User: The target is an HTH hxlR-type domain-containing protein from Actinomycetes: MAARGGCKAVVADKWSMRVVSDLGAGPRRFTDLKRGLEGISQRMLTVTLRSLERDGIVTRTVLQVMPPNVTYELTPMGTAMLEAATPLLRWSTDYLPRITEARADYDARPGD
The starting nanobody is: QVQLQESGGGLVQAGGSLRLSCVASGRTISSDYNVWFRQAPGKERKFVAAILGRITDYAESVKGRFTISRDNAKNTVHLQMNSLKPEDTAVYYCHSLDLATGEHYWGKGTQVTVSS

Backbone model:
């Protein structure tokens, strides 16, 4: 994946892919996202969503009701990002046994 | 402690259907990369189907016959298997990949046997 700062940072960010994946199932309110993303702080989710919105990956919608209803949703760019990730994820799961074996072989080498 | 528990396997005649379920406990899997694998006796484990958000992916050998889905309210992934063939006989494993940590979680498997 080619990167110029922002895009590379989004892919490398711990929480970005989890947020995008969760939104891949449909629009979500902040509290729904926080509940589904175990271990994320409110601050971290806020920062992550702002970054994704700024990059055009996520859109934020505010309904004019009392109290205001805020939802988050993937843009077409966000959906395309998720689609682009699946071949790499498939590779990683297919190769996990071989990676594990390679690590064991490496770790079993004499210290010198 | 994270656990994945498969169910729904069994013996079925060729042309029949089965629905596998994988219930997760100890973590929410709605944002994970969820995969079904299968392993026939004496063969390597092979990819069957995966789901990420609403995006699905299938091995060529099962396209049009199998459907993966996820019920986030029940923390469960399903595999609907239609038009079953004897070559679908295998132990089917549920898998979940945590995208933040890279941790892989596996179920113990459920046997599917398709007789002619």
């Amino acid at each position: 994946m080619a990167a110029r700062g922002g895009c590379k940072a989004v892919v490398a960010d711990k929480w970005s892919m989890r947020v995008v994946s969760d939104l891949g199932a449909g629009p979500r309110r902040f509290t729904d996202l926080k509940r589904g993303l175990e271990g994320i702080s409110q601050r971290m989710l806020t920062v992550t969503l702002r970054s994704l919105e700024r990059d055009g990956i996520v859109t934020r919608t505010v309904l004019q009701v009392m109290p205001p209803n805020v939802t988050y949703e993937l843009t077409p760019m966000g959906t395309a990002m998720l689609e682009a990730a699946t071949p790499l994820l498939r590779w990683s799961t297919d190769y996990l046994p071989r990676i594990t074996e390679a690590r064991a072989d490496y770790d079993a080498r004499p210290g010198d | 402690q994270v656990q994945l528990q498969e169910s729904g396997g069994g013996l079925v005649q060729a042309g029949g259907s089965l629905r596998l379920s994988c219930v997760a406990s100890g973590r929410t899997i709605s944002s994970d990369y969820n995969v079904w694998f299968r392993q026939a006796p004496g063969k390597e484990r092979k990819f069957v189907a995966a789901i990420l958000g609403r995006i699905t992916d299938y091995a060529e050998s099962v396209k049009g016959r199998f459907t993966i889905s996820r019920d986030n309210a029940k923390n469960t992934v399903h595999l609907q298997m239609n038009s079953l063939k004897p070559e679908d006989t295998a132990v089917y494993y549920c898998h979940s990949l945590d995208l933040a940590t890279g941790e892989h979680y596996w179920g113990k498997g459920t046997q599917v046997t398709v007789s002619s």
Where do they meet?

Reply: The site spans two mainly helical stretches of the target, one polar around Arg18 and Asp22, the other more hydrophobic around Leu82 and Leu89. Numbering is sequential along each chain, without an antibody scheme. Every structure and outcome here is a computed prediction, not a laboratory measurement.

User: What if the binder takes serine 30 to glutamate and glycine 53 to leucine?

Reply: Ser30 hydrogen-bonds to target Asp22, and Gly53 grazes target Gly24. The modelled interface deteriorates sharply, leaving no reliable placement. Charge repulsion or crowding could be responsible.

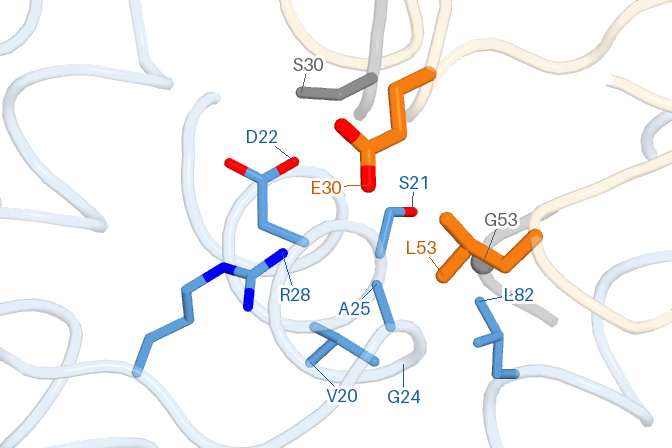
Glycine 53 to leucine and serine 30 to glutamate (old gray, new orange) near target Ser21, Asp22 and Gly24 (blue). Only one of the repeated predictions is pictured each time, with dashes for its possible hydrogen bonds; the text goes by what most predictions agree on, which may be fewer bonds.

User: And serine 31 to asparagine, isoleucine 55 to alanine and leucine 97 to phenylalanine?

Reply: Ser31 hydrogen-bonds through its backbone to target Ser21, Ile55 meets target Leu82 and Glu83, and Leu97 skims target Leu89. Computed binding goes far down. The pose is uncertain, obscuring the cause.

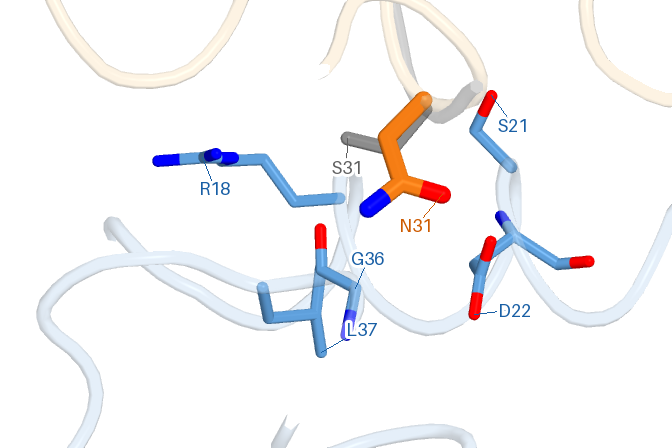
Serine 31 to asparagine, overlaid on the earlier pose, near target Arg18, Ser21 and Asp22.

User: Serine 31 to histidine with glycine 53 to histidine?

Reply: Ser31 rests against target Arg18 and Asp22, with Gly53 near target Gly24. The predicted effect is strongly negative. No dependable pose emerges, perhaps because the rings are too bulky.

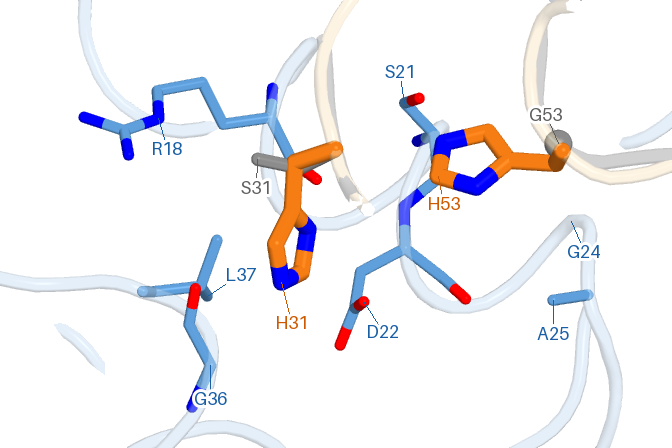
Serine 31 to histidine and glycine 53 to histidine, overlaid on the earlier pose, near target Asp22 and Gly24.

User: What about serine 31 to threonine, glycine 53 to alanine and alanine 100 to glycine?

Reply: Ser31 and Gly53 sit as before, and Ala100 touches target Lys14 and Arg18. The modelled interface improves, making this design the current lead. Thr31 keeps serine's contacts, Ala53 settles against target Gly24, and Gly100 makes little contact. The added methyl groups may fill small gaps, outweighing lost hydrogen bonds to target Asp22 and Gly24.

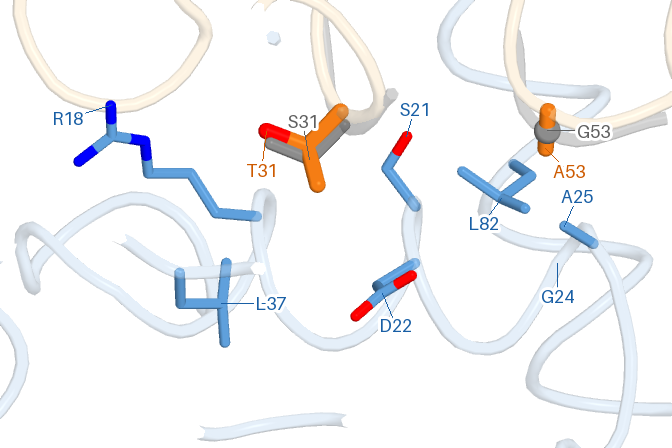
Serine 31 to threonine and glycine 53 to alanine near target Ser21, Asp22 and Gly24.

User: Valine 35 to leucine and glycine 100 to proline?

Reply: Val35 only brushes target Thr93, as Gly100 does target Lys14 and Arg18. The modelled interaction gets much weaker. Both replacements make fuller contact with those partners, so contacts don't explain it; proline might strain the loop.

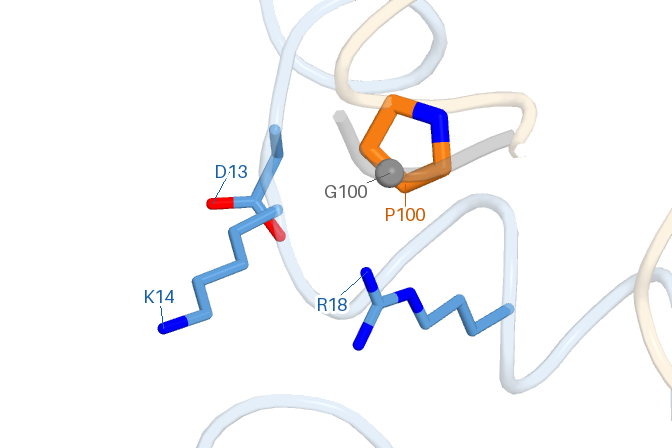
Glycine 100 to proline near target Lys14 and Arg18.

User: Tyrosine 33 to arginine and aspartate 57 to threonine?

Reply: Tyr33 lies across target Leu89, Arg90 and Thr93, and Asp57 forms a salt bridge with that arginine. Computed binding goes down steeply, with no trustworthy pose. Adding positive charge beside target Arg90 while removing its acidic partner probably hurts.

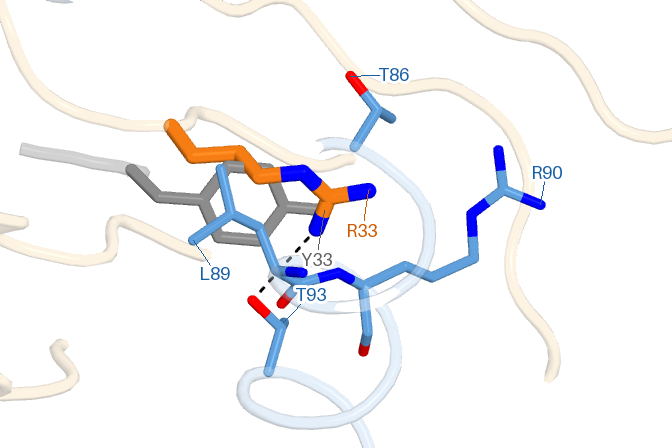
Tyrosine 33 to arginine near target Leu89, Arg90 and Thr93.

User: How do threonine 28 to asparagine and asparagine 34 to threonine fare?

Reply: Thr28 hydrogen-bonds to target Glu38, while Asn34 has no consistent partner. The predicted effect is positive, and both edits join the current lead. Asn28 touches target Glu38 without those bonds, and binder Thr31 gains packing against target Ser21. A subtle loop adjustment may be the reason.

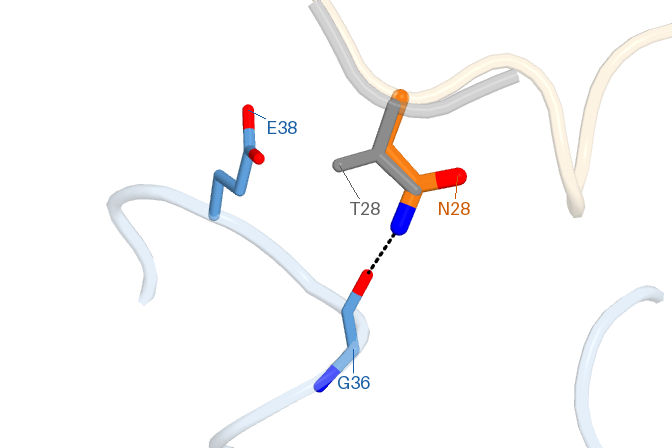
Threonine 28 to asparagine near target Gly36 and Glu38.

User: Isoleucine 55 to leucine and glycine 100 to tyrosine?

Reply: Ile55 contacts target Leu82 and Glu83; Gly100 grazes target Lys14 and Arg18. The modelled interaction gets weaker. Leu55 keeps the same partners, and Tyr100 covers target Lys14, Trp15 and Arg18. Glycine's flexibility may matter more than added contact.

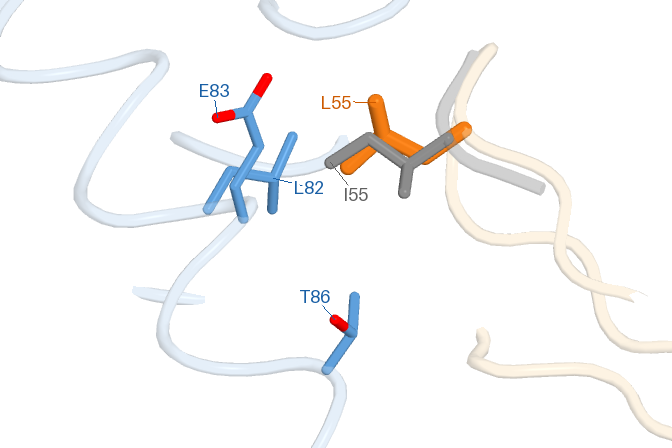
Isoleucine 55 to leucine near target Leu82, Glu83 and Thr86.

User: Valine 35 to leucine again, with alanine 53 to asparagine?

Reply: Val35 now rests on target Thr93, and Ala53 on target Gly24. The modelled interface deteriorates greatly. Both contacts persist, and Asn53 even hydrogen-bonds to the backbone of target Ser21. Both designs with Leu35 fare badly, suggesting a poor fit, though neither isolates it.

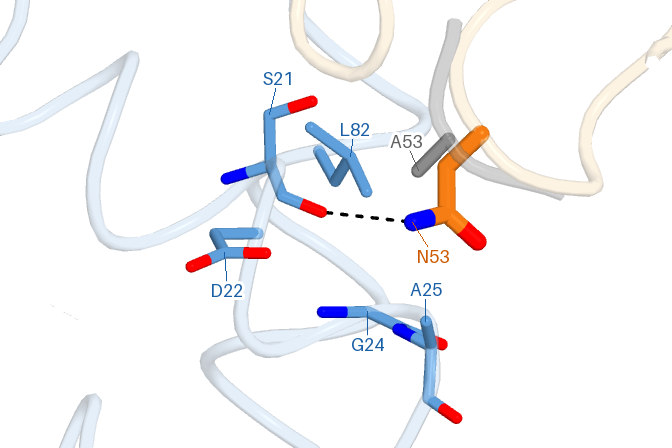
Alanine 53 to asparagine near target Ser21, Gly24 and Ala25.

User: Asparagine 28 to aspartate, valine 35 to arginine and aspartate 98 to valine?

Reply: The old residues touch target Glu38, Thr93 and, faintly, Arg18, respectively. The predicted effect is heavily negative, and the placement is unreliable. Aspartate may repel target Glu38, and arginine may crowd valine's space.

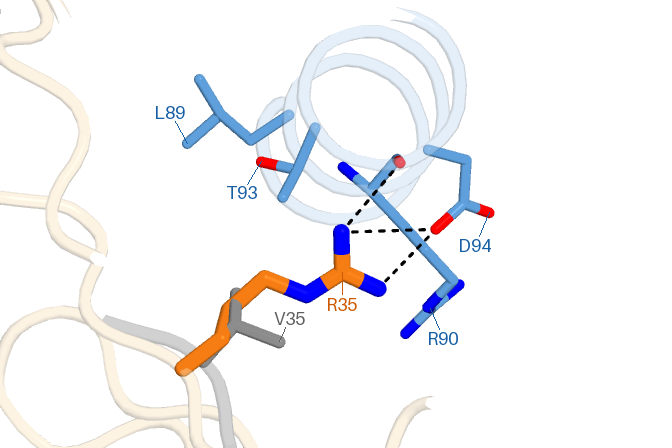
Valine 35 to arginine near target Arg90, Thr93 and Asp94.

User: What of glycine 102 to phenylalanine and glutamate 103 to arginine?

Reply: Neither old residue consistently reaches the target. Computed binding goes up, so this becomes the current lead. Phe102 leans on target Leu89, plausibly extending the hydrophobic patch, while Arg103 finds no lasting partner. Binder Asp98 regains a salt bridge to target Arg18, and binder Phe37 reaches target Asp94. Either edit could contribute.

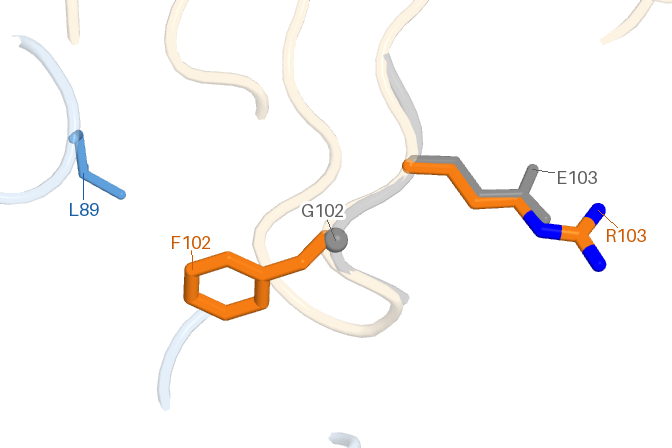
Glycine 102 to phenylalanine and glutamate 103 to arginine, with target Leu89.

User: Leucine 52 to isoleucine and aspartate 98 to serine?

Reply: Leu52 touches target Leu82, and Asp98 pairs with target Arg18. The modelled interface deteriorates. Ile52 keeps its contact, but the salt bridge disappears and binder Arg27 sits near target Arg18, likely worsening the charge balance.

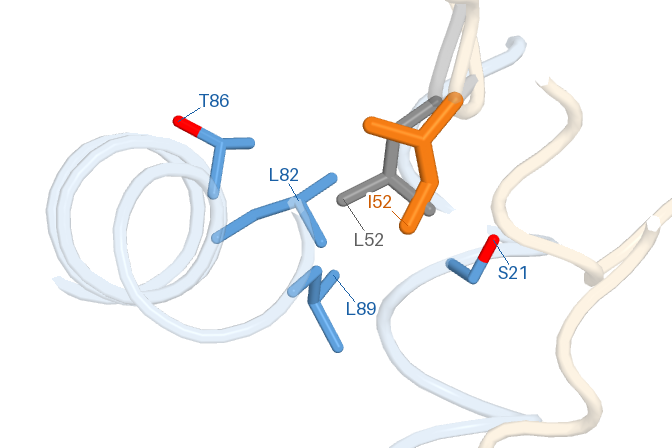
Leucine 52 to isoleucine near target Leu82, Thr86 and Leu89.

User: Asparagine 28 to isoleucine, histidine 95 to phenylalanine and aspartate 98 to leucine?

Reply: Asn28 now hydrogen-bonds to target Gly36 and Glu38, His95 meets target Thr93 and Leu96, and Asp98 has its salt bridge. The modelled interaction gets far weaker. Phe95 keeps histidine's partners, but Ile28 loses the bond to target Gly36, and Leu98 merely touches target Arg18. Hydrophobic groups seem poor substitutes for these polar links.

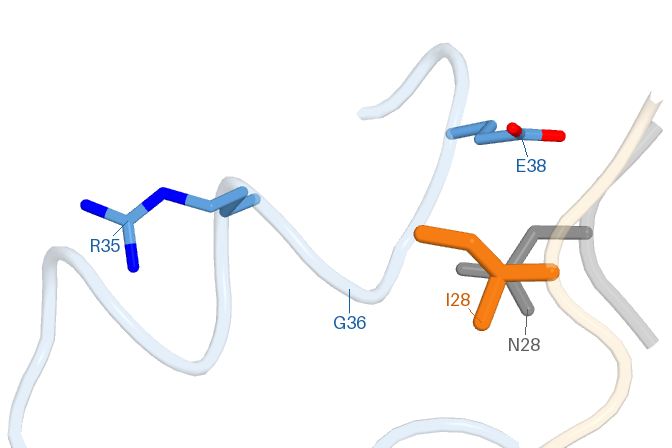
Asparagine 28 to isoleucine near target Gly36 and Glu38.

User: And arginine 27 to asparagine with tyrosine 33 to phenylalanine?

Reply: Arg27 skims target Glu38; Tyr33 spans target Leu89, Arg90 and Thr93. Computed binding goes down sharply. Both replacements keep those contacts, but binder Arg45 loses its hydrogen bond to the backbone of target Thr93. Tyrosine's hydroxyl may matter, although the contacts don't show how.

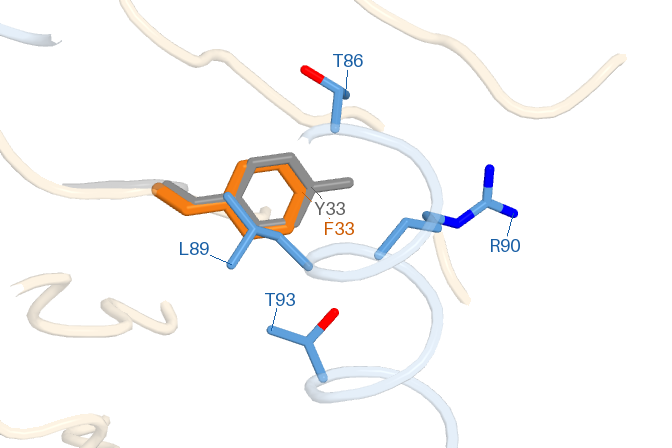
Tyrosine 33 to phenylalanine near target Leu89, Arg90 and Thr93.

User: Leucine 99 to glycine and glycine 100 to serine?

Reply: Leu99 nestles against target Met17 and Leu89, while Gly100 brushes target Lys14 and Arg18. The predicted effect is strongly negative. Ser100 hydrogen-bonds to target Arg18, but that probably cannot repay the hydrophobic packing Gly99 gives up.

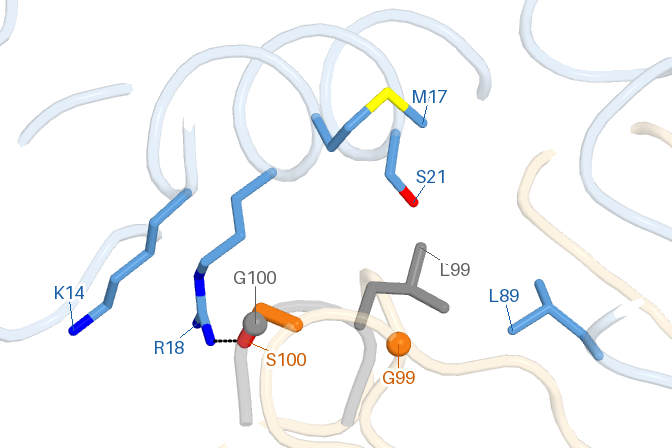
Leucine 99 to glycine and glycine 100 to serine near target Met17, Arg18 and Leu89.

User: Threonine 31 to serine, tyrosine 33 to alanine and aspartate 57 to glutamate?

Reply: Thr31 contacts target Arg18, Ser21 and Asp22; Tyr33 and Asp57 both engage target Arg90. The modelled interface deteriorates severely, and no convincing pose remains. Losing the aromatic ring is one plausible cause.

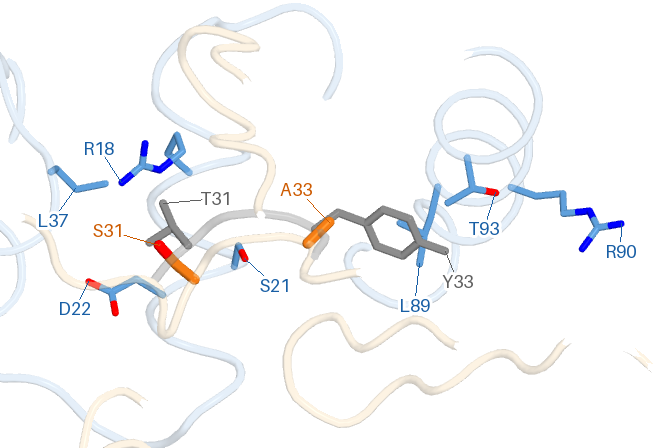
Threonine 31 to serine and tyrosine 33 to alanine near target Ser21, Leu89 and Arg90.

User: Tyrosine 33 to phenylalanine with alanine 53 to glutamate?

Reply: Tyr33 covers the patch around target Leu89, and Ala53 abuts target Gly24. Computed binding goes far down, with the arrangement left uncertain. Beyond the missing hydroxyl, glutamate may be too large or be repelled by target Asp22.

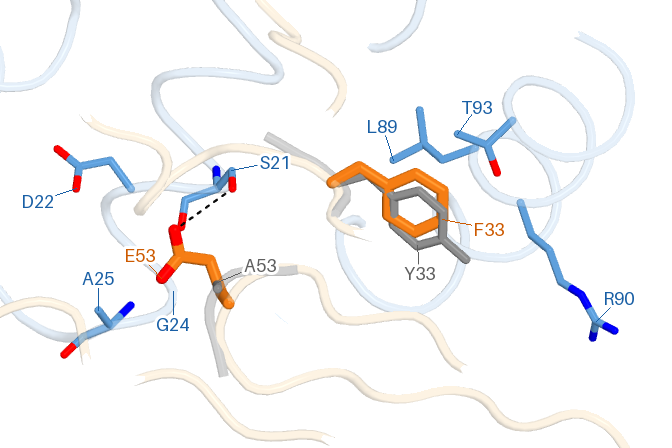
Tyrosine 33 to phenylalanine and alanine 53 to glutamate near target Asp22, Gly24 and Leu89.

User: How about threonine 31 to serine and isoleucine 55 to valine?

Reply: Thr31 meets target Arg18, Ser21 and Asp22, and Ile55 meets target Leu82, Glu83 and Thr86. The modelled interaction gets much weaker. Ser31 loses target Arg18, and Val55 retains only target Glu83, suggesting that even small trims leave gaps.

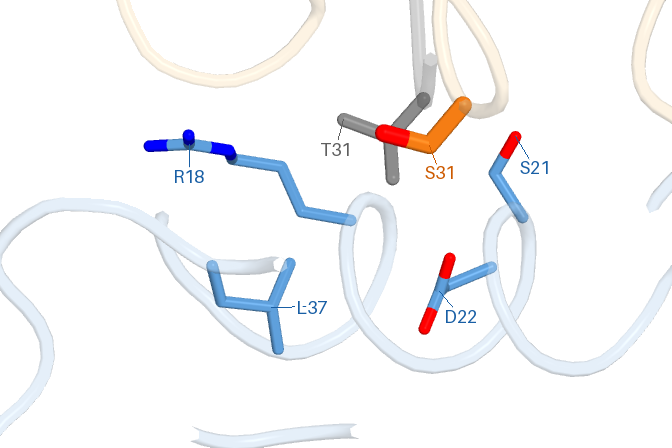
Threonine 31 to serine near target Arg18, Ser21 and Asp22.

User: Which design comes out best overall?

Reply: The current lead, whose predicted binding is far better than the start's. It carries Asn28, Thr31, Thr34, Ala53, Gly100, Phe102 and Arg103: QVQLQESGGGLVQAGGSLRLSCVASGRNISTDYTVWFRQAPGKERKFVAAILARITDYAESVKGRFTISRDNAKNTVHLQMNSLKPEDTAVYYCHSLDLGTFRHYWGKGTQVTVSS

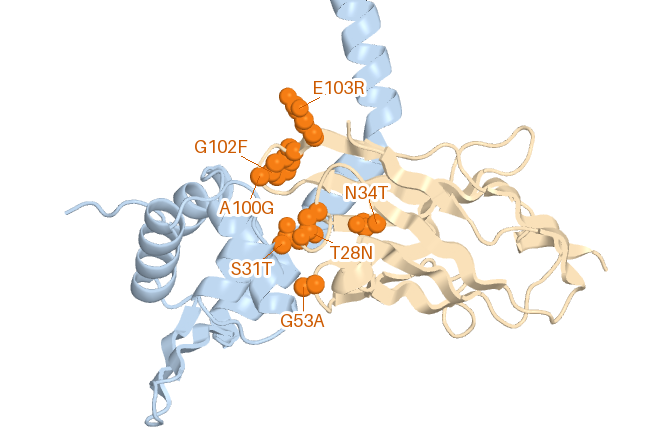
The final complex, with the target pale blue, the binder pale orange and changed side chains as orange spheres.

User: What does this target want from a binder?

Reply: The predictions favor aromatic and hydrophobic cover over the target's Leu82 to Thr93 stretch, supplied by binder Tyr33, Val35, Leu52, Ile55, Leu99 and Phe102. Around it, the binder's acidic Glu44, Asp57 and Asp98 pair with target Arg98, Arg90 and Arg18, respectively. Facing the target's polar side, they favor compact binder residues: Asn28 and Thr31 for hydrogen bonds and fit, and little bulk at Ala53 and Gly100.

They disfavor enlarging binder positions 31, 35, 53 or 100, trimming 31, 55 or 99, replacing Tyr33, or removing the acids at 57 and 98. Because the edits come in groups, each single-position preference remains an inference.